Designing a minibinder against Lon protease

A proline on a strand marks this site on Lon protease, an ATP-dependent enzyme that degrades proteins. Around it lie further strands and a neighboring helix, and facing it is a 64-residue binder with two helices. All structures and binding changes here are a computer model's predictions, and none has been measured.

Target sequence: MNAERSERIEIPALPLRDVVVYPHMVIPLFVGREKSIRCLEAAMDQDKKVLMVAQKDATMDEPGVNDLFSVGTVASILQMLKLPDGTVKVLVEGIQRARITTLADNGEHFSAQAEYLASTSIDEQEQEVMIRTAVNQFDGYIKLNKKIRRKS

Starting binder: SLEKAEKEFFELFKKKVIKQFKKLKKEYGDPELVKILMYEYVESYAEMFEEDEMEELLEEIEKQ

Backbone model:
């Protein structure tokens, strides 16, 4: 799809500590924070879409609206499995980067108004550069996750 | 059952990973590097899956 102009959306927002979500990659997560679980449940009750956004401080257990970055990745929830200990195992697939225009805490979970960042058709040379960039970011993701892994 | 749900979760993850791997191999000019990175990517989630599931997935990536 050609999204020449930003499309605006309203979407539940899920803060992430140490995980960088890459569009088109499938990521399994353990989610233990109650607010994050409510966020996923709200998304499942709607269109199964969630905006994944990094925390400015990965060690913060209870981030507020000002503790999140302003760009994240919209992801589809492919499957959600509640474990006996109350944590949730969730499988997400990254779709597209989005910029948060308004971030609110509605008492249950974060909710964002956001604008999709444009995706473009790519000729062969530009495609290779983007793929190499994605692979390098992918490698950095693997190294970070091997050293530090926390439930979101 | 929980066991059935966990297996379905793994099967979906495997299906999506293999599909993405095939796409990246076609689009990226260094398919052996893509294979190595995908292998490491999958291994980073080893704690989320059973040992036999992880072995199955790693073998499937190797076949690609």
């Amino acid at each position: 799809m050609n999204a020449e102009r930003s499309e605006r959306i309203e979407i539940p927002a899920l803060p992430l500590r140490d995980v960088v979500v890459y569009p088109h990659m499938v990521i399994p997560l353990f989610v233990g924070r109650e607010k994050s679980i409510r966020c996923l449940e709200a998304a499942m009750d709607q269109d199964k879409k969630v905006l994944m956004v990094a925390q400015k401080d990965a060690t913060m257990d209870e981030p507020g609206v000002n503790d999140l970055f302003s760009v994240g990745t919209v992801a589809s929830i492919l499957q959600m499995l509640k474990l006996p200990d109350g944590t949730v195992k969730v499988l997400v697939e990254g779709i597209q980067r989005a910029r948060i225009t308004t971030l609110a805490d509605n008492g249950e979970h974060f909710s964002a108004q956001a604008e999709y960042l444009a995706s473009t058709s790519i000729d062969e040379q530009e495609q290779e550069v983007m793929i190499r960039t994605a692979v390098n970011q992918f490698d950095g993701y693997i190294k970070l996750n091997k050293k530090i892994r926390r439930k979101s | 059952s929980l066991e059935k749900a966990e297996k379905e979760f793994f099967e979906l993850f495997k299906k999506k990973v293999i599909k993405q791997f095939k796409k990246l191999k076609k689009e990226y000019g260094d398919p052996e590097l893509v294979k190595i990175l995908m292998y490491e990517y999958v291994e980073s989630y080893a704690e989320m899956f059973e040992e036999d599931e992880m072995e199955e997935l790693l073998e499937e990536i190797e076949k690609q």

Each variant is made from, and compared with, the parent sequence, meaning the best design so far. Substitutions are always in the binder, and the residues they contact are the target's.

Problem: E40, in the binder's second helix, touches target I142 and lies near the like charge of D139. What does E40N do?

Solution: Predicted binding is about the same, so the parent sequence stays. The pose shifts and N40 meets F138. Removing the apparent repulsion brings no evident gain.

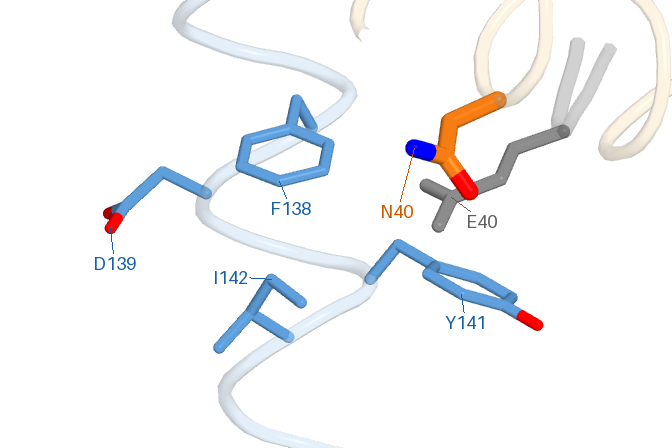
E40N beside target F138, D139 and I142, with the old side chain gray, the new one orange and target residues blue. Each close-up shows one of several predicted models, with close polar atoms joined by dashes; the text counts only contacts that most of the models share.

Problem: A5, in the first helix, rests against target L81. How does A5H fare?

Solution: It is expected to bind about as well and is not kept. The larger histidine still meets L81, in a shifted pose.

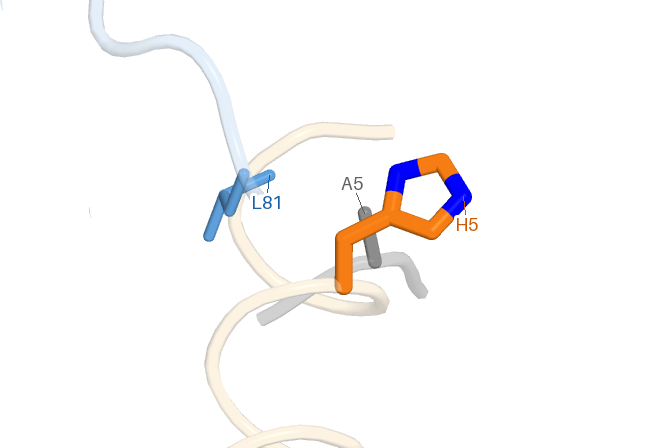
A5H with target L81.

Problem: F9, in the first helix, sits among target P28, Q79, K89, V90 and L91. What follows from F9M?

Solution: Expected binding hardly changes, and F9 stays. As the pose shifts, methionine trades P28 for L81 and makes a backbone hydrogen bond to Q79. A flexible hydrophobic chain can apparently stand in for the ring.

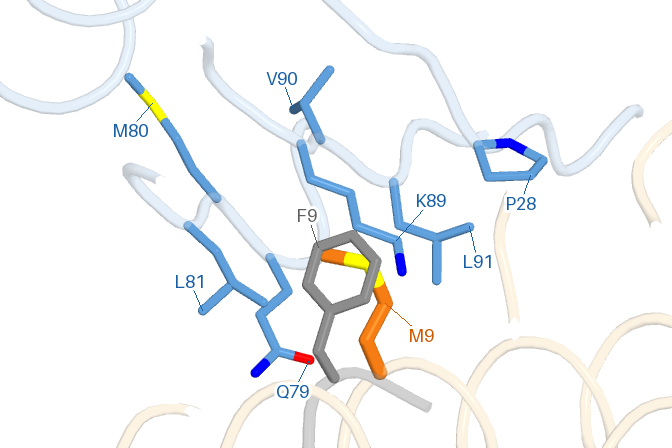
F9M among target P28, Q79, L81, K89, V90 and L91.

Problem: M48, at the end of the second helix, contacts target P28, L29, F30 and K89, with a backbone hydrogen bond to K89. What about M48F?

Solution: This variant is expected to be a stronger binder and becomes the parent sequence. F48 keeps the same partners, and binder E47 now reaches F30. A flat, rigid ring probably fits this largely nonpolar patch more fully.

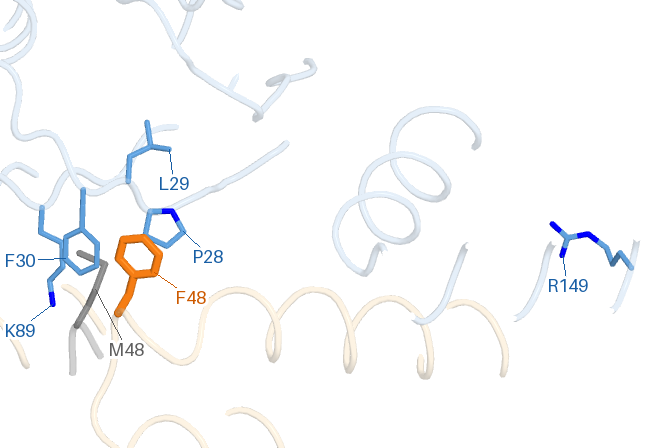
M48F with target P28, L29, F30 and K89.

Problem: L12, in the first helix, touches target L78 and L91, E40 now touches F138, and F48 covers the P28 patch. How does L12M+E40D+F48L compare?

Solution: A much weaker binder is expected, and all three substitutions are dropped. M12 exchanges L78 for Q79, D40 moves to I142, and L48 retains the ring's partners. Losing the aromatic may matter, but no single substitution can be blamed.

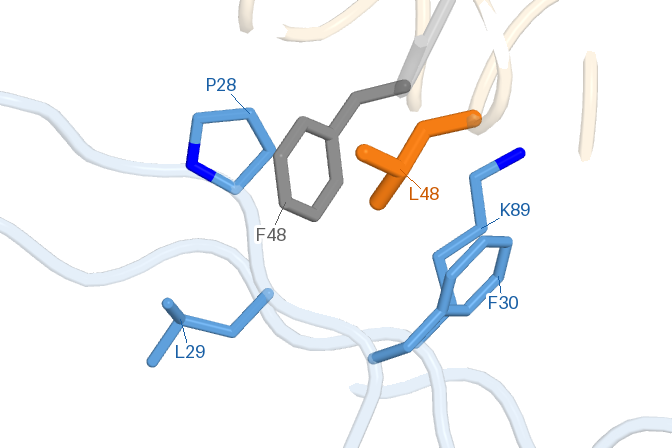
F48L with target P28, L29, F30 and K89.

Problem: With E40 lying against target F138, what does E40V change?

Solution: The prediction is essentially level, and the parent sequence stands. Valine also meets F138, suggesting that this contact does not need a charge.

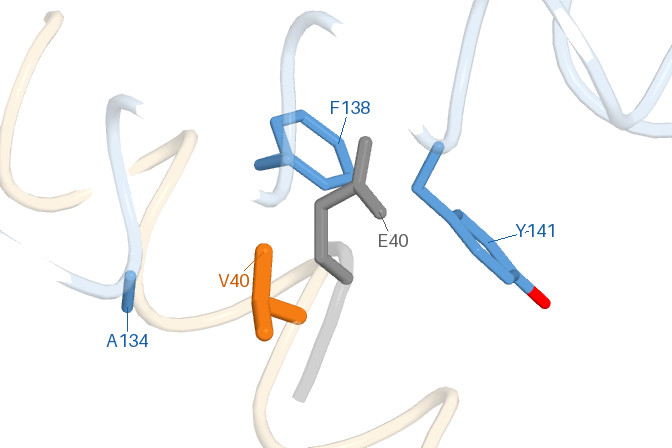
E40V near target A134, F138 and Y141.

Problem: In the first helix, E6 touches target L81 and forms a salt bridge with K89, while F13 contacts V26, P28 and L91. F48 lies on the P28 patch. What comes of E6P+F13M+F48L?

Solution: The variant is expected to be a far weaker binder and is discarded. It cannot be placed reliably on the target, so its contacts are unknown. Proline can disrupt a helix and cannot form the salt bridge, and two rings go with it, but these effects cannot be separated.

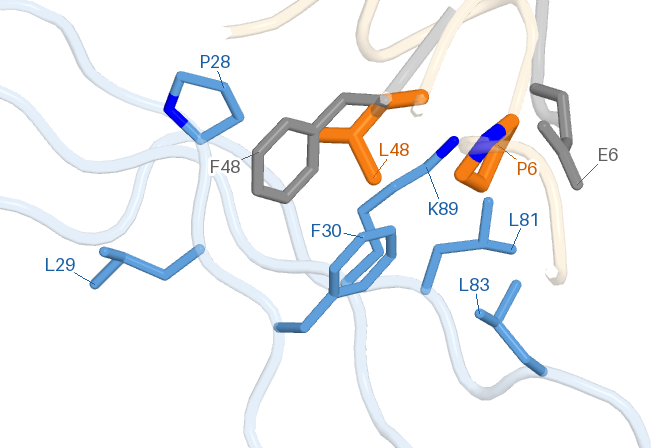
F48L and E6P, laid onto the parent sequence's pose, with target P28, F30, L81 and K89.

Problem: E8, in the first helix, only grazes target Q79. Does E8Q matter?

Solution: Expected binding is much as before, so E8 remains. Glutamine is just as peripheral, which may explain why the charge counts for little.

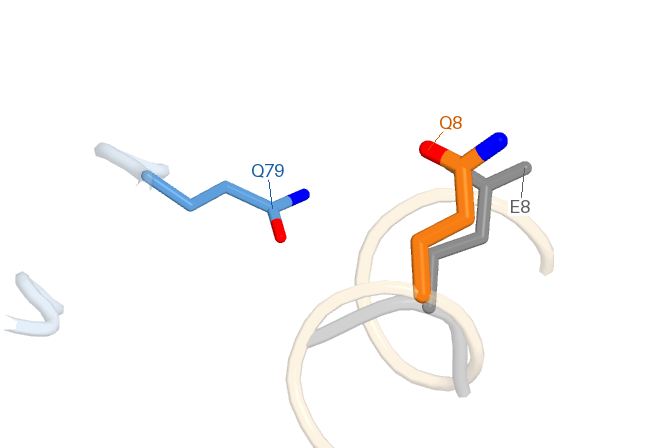
E8Q beside target Q79.

Problem: Binder L24, in the first helix, leans on Q127 and I131 of the target helix. What is the effect of L24I?

Solution: Neither a stronger nor a weaker binder is expected, and leucine stays. I24 holds I131 but loses Q127, while binder Q20 gains a hydrogen bond to the backbone of target H24.

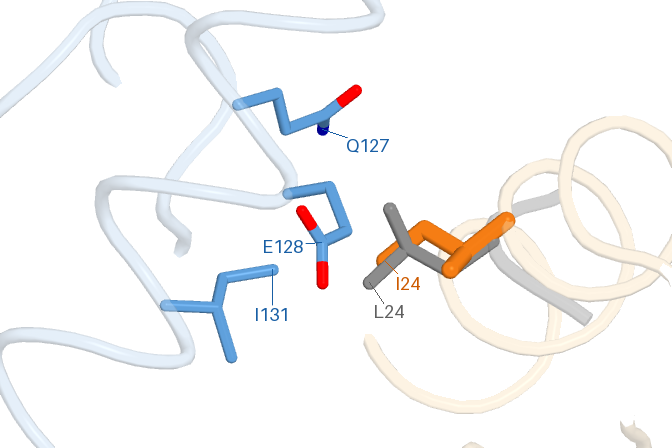
L24I with target Q127, E128 and I131.

Problem: F48 contacts target P28, L29, F30 and K89. What happens with F48I?

Solution: It is expected to be a weaker binder, and phenylalanine is retained. Isoleucine reaches the same residues, but the pose shifts, costing binder E6 its salt bridge to K89, L12 its contact with L78 and E47 its contact with F30. The shorter, branched chain probably seats the binder less well.

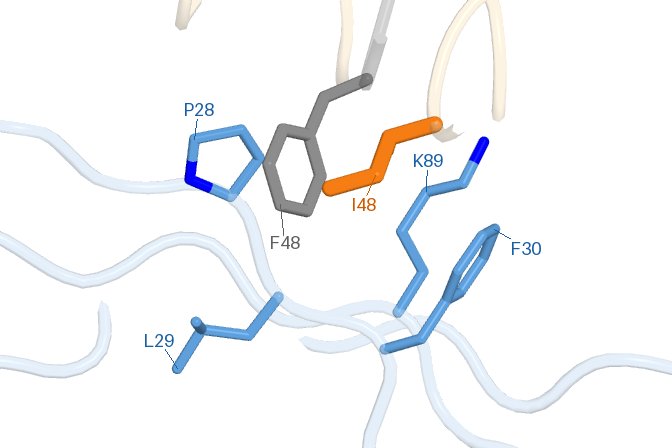
F48I against target P28, L29, F30 and K89.

Problem: E43, in the second helix, just brushes target F138. How does E43H do?

Solution: Predicted binding holds steady, and the substitution is not adopted. Histidine finds no lasting partner, and there was probably little to lose.

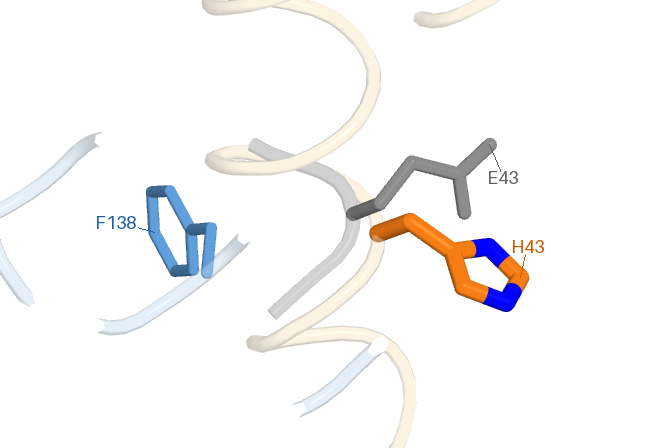
E43H near target F138.

Problem: L37, in the second helix, lies against target I131 and V135. What does L37Y bring?

Solution: A stronger binder is expected, making this the new parent sequence. Y37 spans M130, I131 and A134, while binder L33 picks up V135 and I36 picks up F138. The larger ring seems to improve coverage of the target helix's hydrophobic face.

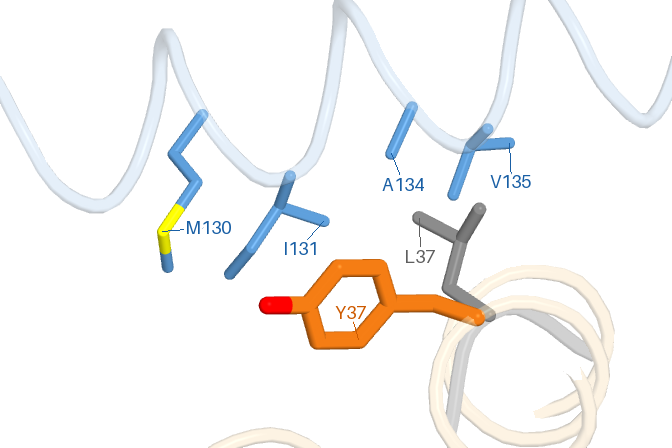
L37Y along target M130, I131, A134 and V135.

Problem: F48 sits on target P28, L29, F30 and K89. Where does F48E lead?

Solution: The result is expected to be a much weaker binder and is set aside. Glutamate keeps P28, F30 and the backbone hydrogen bond but loses its other contact with K89 and that with L29. Binder E6 also loses its salt bridge. Pressing a charge against a nonpolar surface is the likely cost.

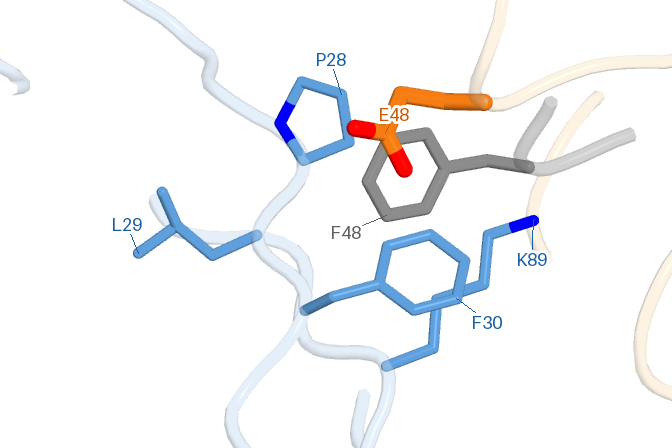
F48E with target P28, L29, F30 and K89.

Problem: In the first helix, Q20 skims target H24, M25 and V26, and K23 skims H24. S44, in the second, has no consistent partner. What does Q20I+K23R+S44N do?

Solution: This combination is expected to be a stronger binder, and all three substitutions carry forward. I20 settles against V26, R23 lightly touches H24 and Q127, and N44 remains unpartnered. The new hydrophobic contact is a plausible contributor, though no variant isolates it.

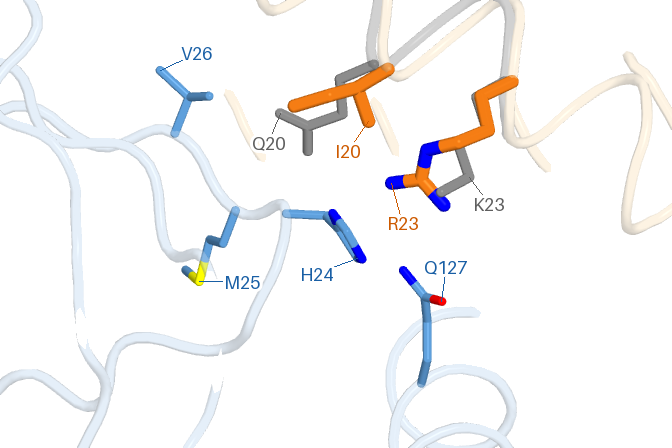
Q20I and K23R beside target H24, M25, V26 and Q127.

Problem: A5 now makes only glancing contact with target Q79 and L81. What about A5Q?

Solution: It is expected to bind comparably, and alanine stays. Glutamine reaches L81, but as with histidine, extra bulk here seems to add little.

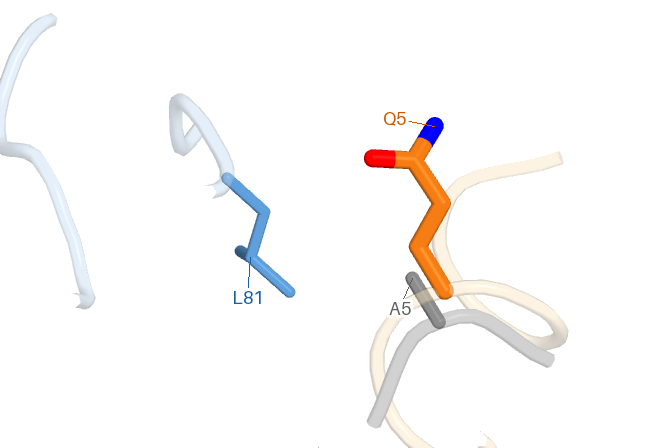
A5Q with target L81.

Problem: L33, in the second helix, touches target V135. How does L33R compare?

Solution: No real change in binding is expected, and the parent sequence is kept. Arginine has no stable contact, but binder Y37 moves from I131 to V135 and F138, perhaps compensating.

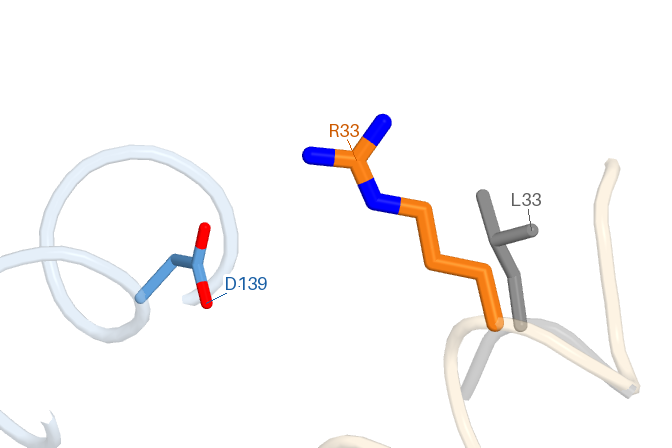
L33R near target D139, with the old binder laid onto the new pose.

The best design carries Q20I+K23R+L37Y+S44N+M48F. It is expected to be a far stronger binder than the start, and its interface is predicted with confidence.

Final binder: SLEKAEKEFFELFKKKVIKIFKRLKKEYGDPELVKIYMYEYVENYAEFFEEDEMEELLEEIEKQ

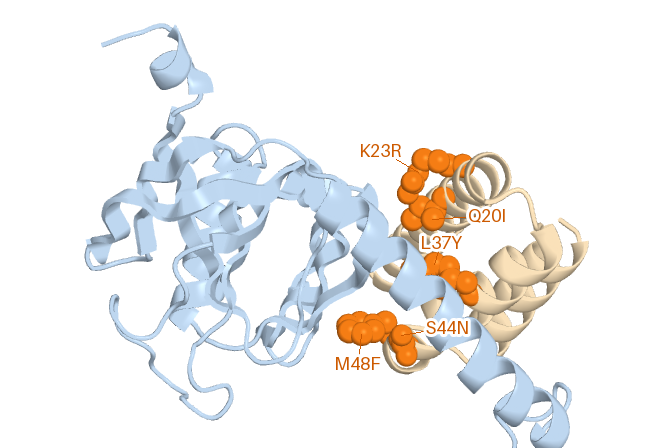
The final complex, with the target pale blue, the binder pale orange and side chains that differ from the start as orange spheres.

The predictions favor hydrophobic cover on both the target's strands and its helix. The clearest preference is at binder position 48, over target P28, L29 and F30, where phenylalanine does better than methionine, isoleucine or glutamate. At position 37, tyrosine is favored over leucine against target M130 and I131.

Binder F9, L12, F13, Y45 and F49 cover the strand surface around target P28 and L91, with methionine also tolerated at position 9, and I20 adds contact with V26. Binder E6 and K16 form salt bridges with target K89 and E93, and Y41 hydrogen-bonds to the backbone of V26, though none of these is tested alone. Positions 5, 8, 24, 33, 40 and 43 tolerate the single substitutions tried without predicted gain. The predictions argue against a negative charge or isoleucine at position 48 and, less certainly because other substitutions accompany them, against leucine there or proline at position 6.